Designing an antibody against an enterobacterial cupin domain protein

The target, a cupin domain-containing protein from Enterobacterales: MWQDPETGYLRRHVSPGEMPVDLVSVELPANTAVPMPAISYVSRRQLIWVIEGTLTFEAGTSTYEMAAGDCLELGDPADCVFRNKTTQGCRYAVIVLRPA

The starting antibody Fv, numbered sequentially along each chain: VH: QVQLLESGAVLARPGTSVKISCKASGFTFSKSAMHWVKQRPGQGLEWIGGNNVYDNESMYDPKFQGRVTITADTSTSTVFMELSSLRSEDTAVYYCARMKRGRFDYWGQGTLVTVSS VL: DIQMTQSPSSLSASVGDRVTITCKASQDISDILSWYQQKPEKAPKSLIYYADNLDDGVPSRFSGSGSGTDYTLTISSLQPEDFATYYCLQGFSSLRTFGGGTKVEIK

Predicted starting complex, target first:
């Protein structure tokens, strides 16, 4: 488990280590933005699945407003921002497929 | 209430090192991010680097890489900045500040470091 | 690293004037920009974070706007206590950078 002290962004790797899949649970506090500008040069298929609250996900020039239950497959690597514009906490999962 | 109290002014000679401190109170220091900002007389603000106290990881502006070390001591709630190989352009006020939600929400009073021959 | 170009470097204005200060980033910083006020001999004070969020206790005459690479701090009606130097800061990169500052002189 890891928490970013600058944002309070809480990240927990929840998947078992042996499958070529990383399942990461994320808690994003109210009124918080987390940039990920150095997203990997390695092409990886990723999903974002919102469990609770609302996530504004910005990737390149695209912006996705995601509510609880929404799932988004990420495109090619780009600078991105995970943003919670609301006064409530947001919880989502990131699923990362590693190359076999 | 949040307070950041910095150590007193320092007079140092070129080529030496200085270590200054910033004692924090009023928040959970062990879960904070503490940074240092330089301001030369009559000049603007310049970011030096920071320390994520939670995992004790530091990051520095490349202009200071190799000469600056930022550390934290959770037992005393204190963040430190050590600057080595001092030169005249290091004469400045050094602020500690807490990073939160993309900005420095609280600042220390500043520590004047004077480097003279 | 991300260059922040702040303009003007200084300005003079009268009490009651509307004042605007701009920061231009060398790349898109996704609204992760903050504004600071610094009075002579004092530490900076946070005014605005995430481009347009007013920090606690900051008078409502201060506002922030902009997106992408272009950001603006506005003082809607300049007061005598607003004499200060103003700085922007991008927090998008882990390597933070300040703008060069804008000195506001009241006449």
């Amino acid at each position: 488990m890891w928490q970013d002290p600058e944002t309070g962004y809480l990240r927990r790797h929840v998947s078992p280590g042996e499958m070529p899949v990383d399942l990461v649970s994320v808690e994003l506090p109210a009124n918080t933005a987390v940039p990920m500008p150095a997203i990997s040069y390695v092409s990886r298929r990723q999903l974002i699945w919102v469990i609770e609250g609302t996530l504004t996900f910005e990737a390149g020039t695209s912006t996705y407003e995601m509510a609880a239950g929404d799932c988004l497959e990420l495109g090619d690597p780009a600078d991105c921002v995970f943003r919670n514009k609301t006064t409530q906490g947001c919880r989502y999962a990131v699923i990362v497929l590693r190359p076999a | 209430q949040v307070q950041l109290l910095e150590s007193g002014a320092v007079l140092a000679r070129p080529g030496t090192s200085v270590k200054i401190s910033c004692k924090a109170s009023g928040f959970t220091f062990s879960k904070s991010a503490m940074h240092w900002v330089k301001q030369r007389p009559g000049q603007g603000l310049e970011w030096i680097g920071g320390n994520n106290v939670y995992d004790n990881e530091s990051m520095y502006d490349p202009k200071f890489q190799g000469r600056v070390t930022i550390t934290a001591d959770t037992s005393t709630s204190t963040v430190f900045m050590e600057l080595s190989s001092l030169r005249s352009e290091d004469t400045a006020v050094y602020y500690c500040a807490r990073m939160k939600r993309g900005r420095f929400d609280y600042w220390g009073q500043g520590t004047l470091v004077t480097v003279s021959s | 690293d991300i260059q922040m170009t702040q303009s003007p470097s200084s300005l003079s204005a009268s009490v009651g004037d509307r004042v605007t200060i701009t920061c231009k980033a060398s790349q898109d910083i996704s609204d992760i920009l903050s504004w600071y006020q610094q009075k002579p001999e004092k530490a900076p004070k946070s005014l605005i974070y995430y481009a347009d969020n007013l920090d606690d206790g900051v008078p409502s005459r201060f506002s922030g706007s902009g997106s992408g690479t272009d950001y603006t701090l506005t003082i809607s009606s300049l007061q005598p206590e607003d004499f200060a130097t103003y700085y922007c800061l991008q927090g998008f990169s882990s390597l933070r950078t300040f703008g060069g500052g804008t000195k506001v002189e009241i006449k």

Every structure and every effect on binding described here comes from computation, not experiment.

Variant 1. Is heavy-chain Arg101→Val/light-chain Tyr50→Val predicted to impair binding? Result: Yes, severely. Arg101 hydrogen-bonds to the backbone of target Glu6, Ala30 and Asn31, while Tyr50 lies against target residues 31–33 and bonds to the Ala33 backbone. Short, nonpolar valines probably cannot do these jobs, and no reliable binding pose emerges.

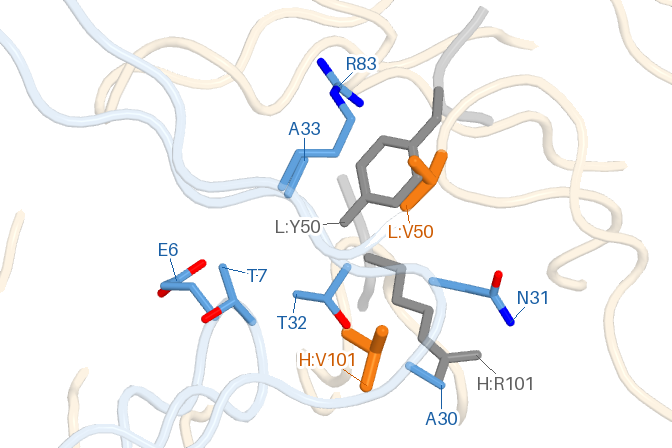
Heavy-chain Arg101→Val/light-chain Tyr50→Val near target Glu6 and residues 30–33, with old side chains gray, new ones orange and target residues blue. Here and below, any dashes link polar atoms that lie close in one sampled model; the text counts only contacts that most of the models share.

Variant 2. Is light-chain Ile32→Val/Asn53→Arg likely to strengthen binding? Result: No, it probably weakens it greatly. Ile32 rests on target Ala33 and Pro35, and Asn53 grazes target Asn31. The modelled complex becomes uncertain, so neither the smaller valine nor the bulkier arginine can be singled out.

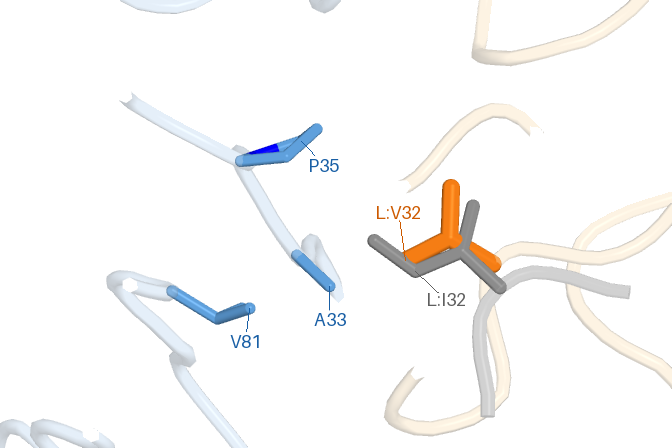
Light-chain Ile32→Val beside target Ala33, Pro35 and Val81.

Variant 3. Claim: heavy-chain Arg101→Gln/light-chain Phe92→Asn binds better than the current lead, still the starting design. Agree or disagree? Result: Disagree; predicted binding is far worse. Glutamine lacks arginine's charge and reach, and asparagine removes a ring that covers target Pro35 and Val81. Either loss could explain why the model finds no convincing pose.

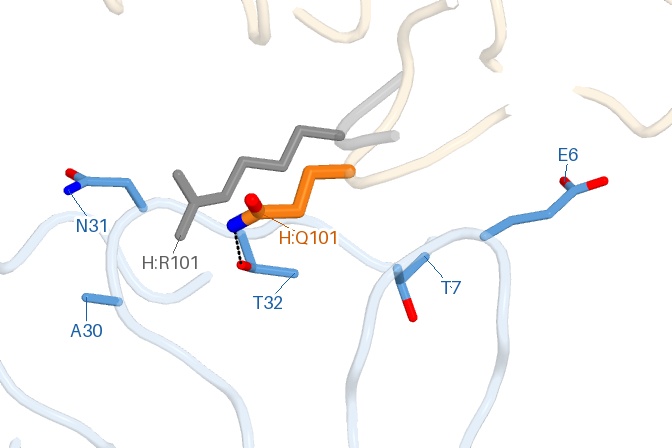
Heavy-chain Arg101→Gln near target Glu6, Ala30 and Asn31.

Variant 4. Is predicted binding enhanced by heavy-chain Asp55→Asn/Arg101→Lys? Result: Yes, and this becomes the current lead. Lys101, also long and positive, keeps the hydrogen bonds to the backbone of target Glu6, Ala30 and Asn31. Asp55 only brushes target Trp2, and Asn55 makes no lasting contact. These contacts do not explain the gain.

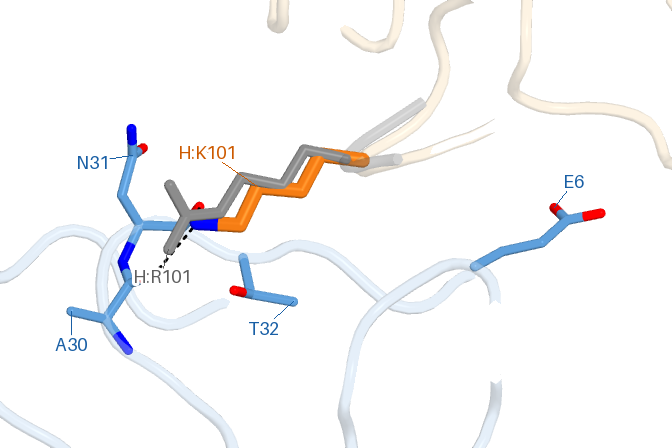
Heavy-chain Arg101→Lys near target Glu6, Ala30 and Asn31.

Variant 5. Does heavy-chain Lys101→Leu/light-chain Ser30→Arg impair binding in the model? Result: Yes, badly. Arg30 keeps serine's backbone bond to target Arg83 and adds a salt bridge to target Glu58, a bond to the Gly60 backbone and packing against Val81. Leu101 retains the backbone bond to target Glu6 but loses Ala30 and Asn31, which may outweigh those additions.

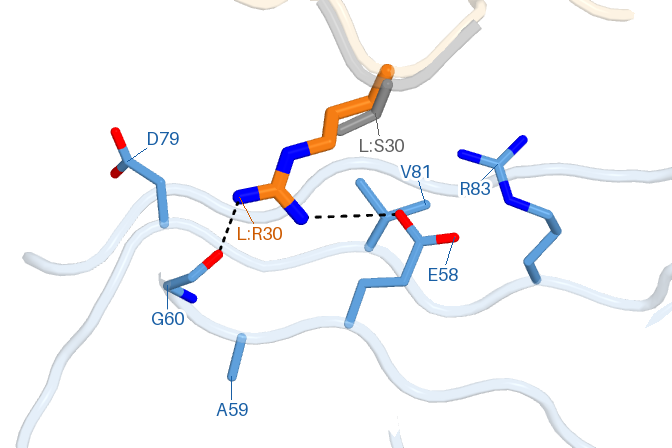
Light-chain Ser30→Arg among target Glu58, Gly60, Val81 and Arg83.

Variant 6. Is light-chain Asp31→Ser/Asn53→Ile likely to strengthen binding? Result: No, it probably weakens it. Light-chain position 31 only skims target Arg83 either way. In the current lead Asn53 hydrogen-bonds to target Asn31, whereas isoleucine merely leans on it. That lost bond is a plausible cause, though removing a negative charge near Arg83 may also count.

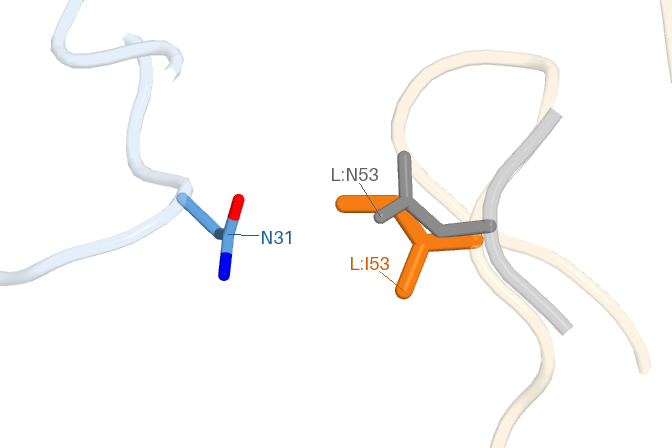
Light-chain Asn53→Ile beside target Asn31.

Variant 7. Claim: heavy-chain Asn52→Ser/Lys101→Met binds better than the current lead. Agree or disagree? Result: Disagree; it is predicted to bind far worse. No dependable pose is found. Serine shortens a side chain that sits against target Pro5. Methionine approaches lysine's length but has no amino group to offer the carbonyls of target Ala30 and Asn31, suggesting that length alone is insufficient.

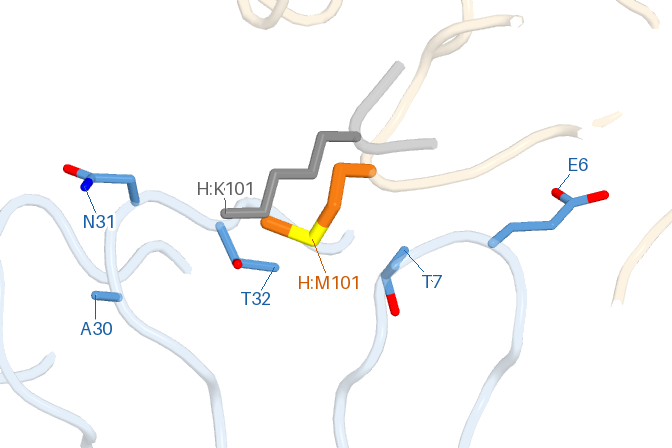
Heavy-chain Lys101→Met near target Glu6, Ala30 and Asn31.

Variant 8. Is computed binding enhanced by heavy-chain Lys31→Tyr/light-chain Arg96→Tyr? Result: No, it is diminished. Heavy-chain position 31 stays at the fringe of target Gln3 and Pro5. Tyr96 replaces arginine's salt bridge to target Glu6 with a hydrogen bond, probably a poorer match for the negative carboxylate.

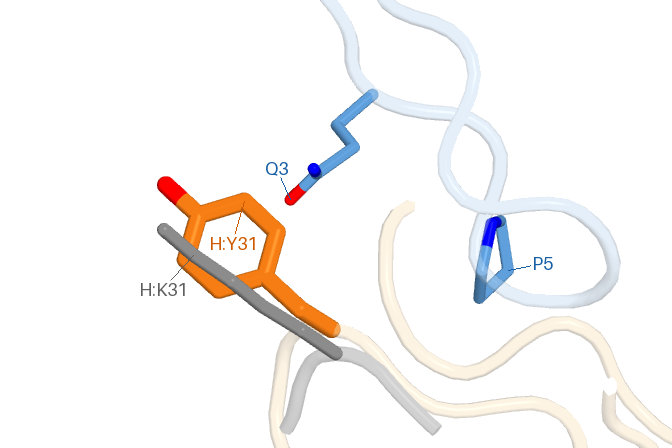
Heavy-chain Lys31→Tyr beside target Gln3 and Pro5.

Variant 9. Is heavy-chain Lys101→Tyr/light-chain Ser30→Asp expected to impair binding? Result: Yes, severely. The model cannot place the antibody with confidence. A rigid ring may be unable to reproduce lysine's bonds to target Ala30 and Asn31. Ser30 bonds through its backbone to target Arg83, and aspartate there could be repelled by nearby target Glu58.

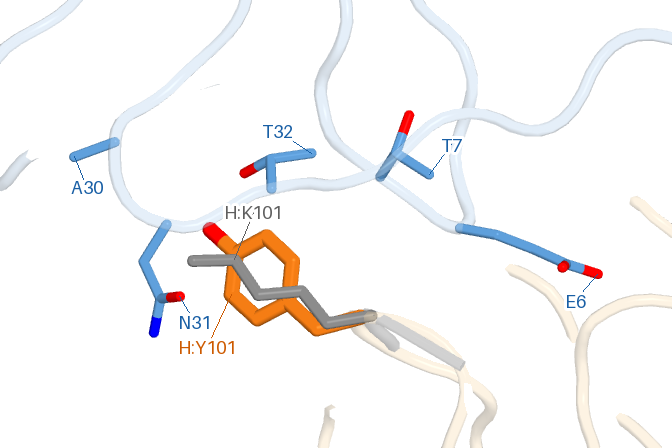
Heavy-chain Lys101→Tyr, overlaid on the earlier design's pose, near target Glu6, Ala30 and Asn31.

Variant 10. Is heavy-chain Tyr54→Asp/light-chain Phe92→Tyr likely to strengthen binding? Result: Yes, likely, and both replacements enter the current lead. Tyr92 preserves the aromatic contact with target Pro35. Asp54 gives up tyrosine's packing against target Trp2 and only grazes Trp2 and Gln3 here, although later models show it hydrogen-bonding to Trp2. Which replacement helps is unresolved.

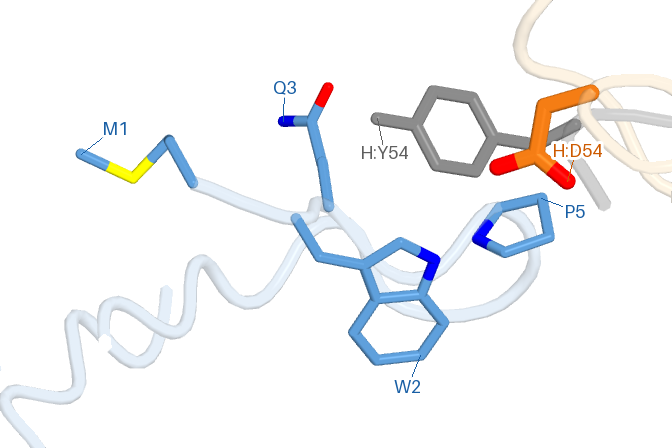
Heavy-chain Tyr54→Asp near target Trp2, Gln3 and Pro5.

Variant 11. Claim: heavy-chain Met99→Phe/Lys100→Leu binds better than the current lead. Agree or disagree? Result: Agree; predicted binding improves, and it becomes the current lead. Phe99 lies against target Glu6, as methionine does. Lys100 has only glancing contact with target Pro5 and Glu6, whereas Leu100 settles against target Thr7. The two hydrophobic side chains may together fit this loop more snugly.

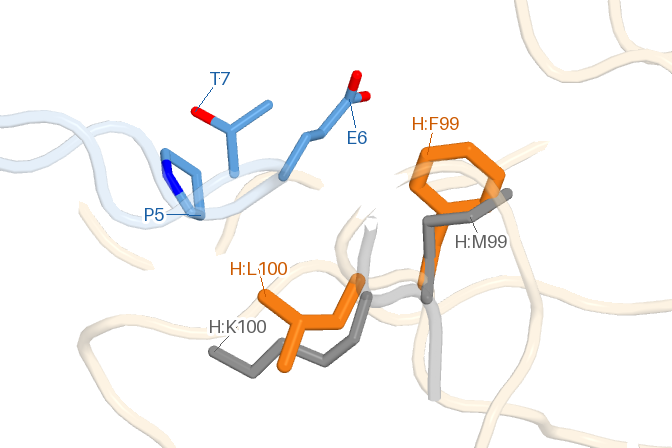
Heavy-chain Met99→Phe/Lys100→Leu beside target Pro5, Glu6 and Thr7.

Variant 12. Is modelled binding enhanced by light-chain Ser30→Tyr/Ile32→Val? Result: No, it is greatly diminished. Tyr30 keeps the backbone bond to target Arg83 and adds contact with target Val81, but Val32 loses isoleucine's hold on target Ala33 and Pro35. Heavy-chain Lys101 also loses its bond to target Asn31. Both variants containing Val32 fare badly, hinting that it is too short.

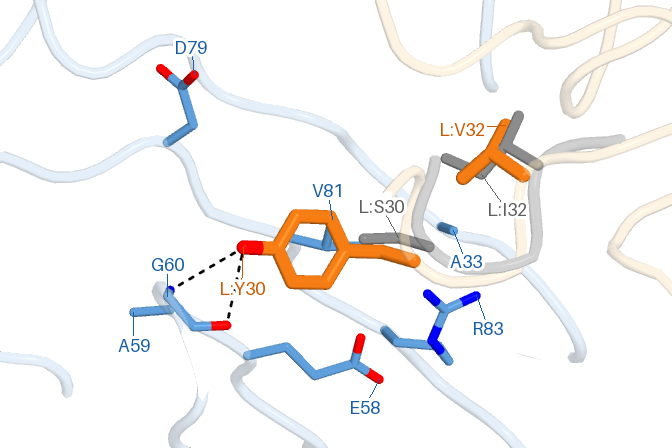
Light-chain Ser30→Tyr/Ile32→Val near target Ala33, Val81 and Arg83.

Variant 13. Is heavy-chain Asn52→Tyr/light-chain Ile32→Leu predicted to impair binding? Result: Yes, it is impaired. Tyr52 keeps asparagine's contact with target Pro5 and adds Glu6, while Leu32 keeps target Pro35 but loses Ala33. Leucine matches isoleucine in size, so the position of the branch may matter, although the tyrosine could also be responsible.

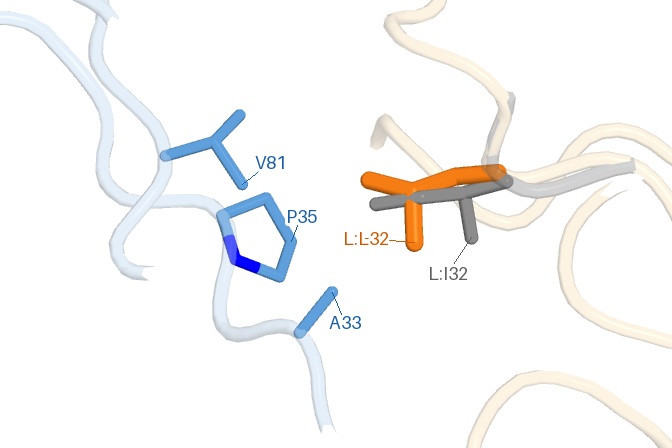
Light-chain Ile32→Leu beside target Ala33, Pro35 and Val81.

Variant 14. Is heavy-chain Asp54→Gln/Lys101→Ile likely to strengthen binding? Result: No, it probably weakens it greatly. Gln54 trades a hydrogen bond to target Trp2 for packing against it and a bond to the target Gln3 backbone. Ile101 keeps only the backbone bond to target Glu6, and losing Ala30 and Asn31 is the likelier cause. Heavy-chain His35 gains a bond to Glu6, while heavy-chain Leu100 leaves target Thr7.

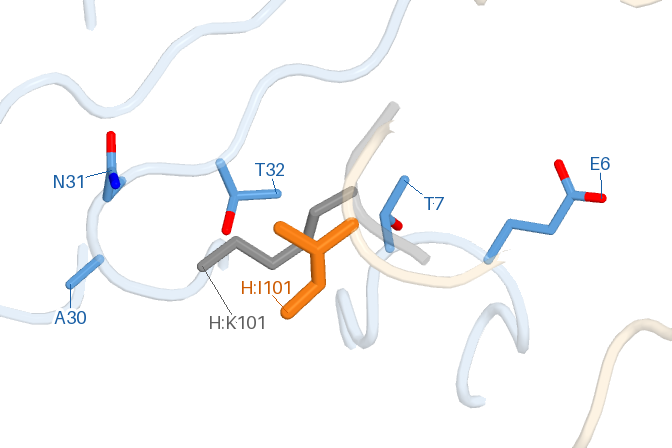
Heavy-chain Lys101→Ile near target Glu6, Thr7, Ala30 and Asn31.

Variant 15. Claim: heavy-chain Asp54→Tyr/Lys101→Val binds better than the current lead. Agree or disagree? Result: Disagree; predicted binding is far worse. Tyr54 swaps the hydrogen bond to target Trp2 for packing, and Val101 keeps target Glu6 but loses Ala30 and Asn31. Heavy-chain His35 and Leu100 change contacts as in variant 14. Earlier leads tolerate Tyr54, so suspicion falls mainly on the valine.

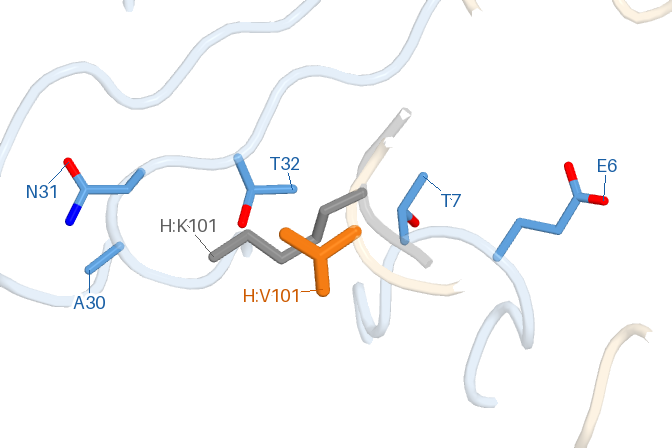
Heavy-chain Lys101→Val near target Glu6, Thr7, Ala30 and Asn31.

The best design is variant 11, which carries heavy-chain Tyr54→Asp/Asp55→Asn/Met99→Phe/Lys100→Leu/Arg101→Lys and light-chain Phe92→Tyr. It has a confidently modelled interface and is predicted to bind far better than the starting design.

Its sequence: VH: QVQLLESGAVLARPGTSVKISCKASGFTFSKSAMHWVKQRPGQGLEWIGGNNVDNNESMYDPKFQGRVTITADTSTSTVFMELSSLRSEDTAVYYCARFLKGRFDYWGQGTLVTVSS VL: DIQMTQSPSSLSASVGDRVTITCKASQDISDILSWYQQKPEKAPKSLIYYADNLDDGVPSRFSGSGSGTDYTLTISSLQPEDFATYYCLQGYSSLRTFGGGTKVEIK

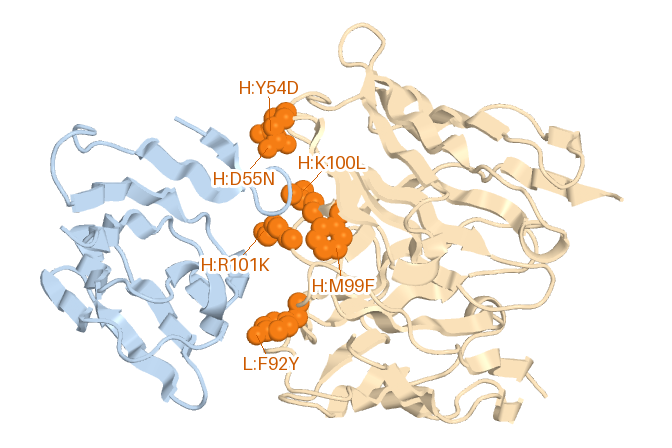
The whole final complex, with the target pale blue, the antibody pale orange and side chains that differ from the start as orange spheres.

What does this target want from a binder? Because every replacement comes paired with another, preferences at single positions are inferences. Most consistently, the predictions favor a long, positive side chain at heavy-chain 101, lysine or arginine, bonding to the backbone of target Ala30 and Asn31. Around the target's Pro5–Thr7 loop they favor light-chain Arg96 for its salt bridge to Glu6, with heavy-chain Ala33, Asn52 and the hydrophobic Phe99 and Leu100 supplying packing. Heavy-chain Asp54 offers a hydrogen bond to target Trp2.

Along the target's strands, the predictions favor light-chain Ile32 against Ala33 and Pro35, and aromatic rings at light-chain 50 and 92. Light-chain Asn53 supplies a polar partner for target Asn31, and the backbone of light-chain Ser30 bonds to target Arg83.

The models argue against uncharged residues at heavy-chain 101 or light-chain 96, shortening or reshaping light-chain Ile32, and removing those rings. Extra contacts at light-chain 30 or heavy-chain 52 do not rescue the variants that give up these central interactions.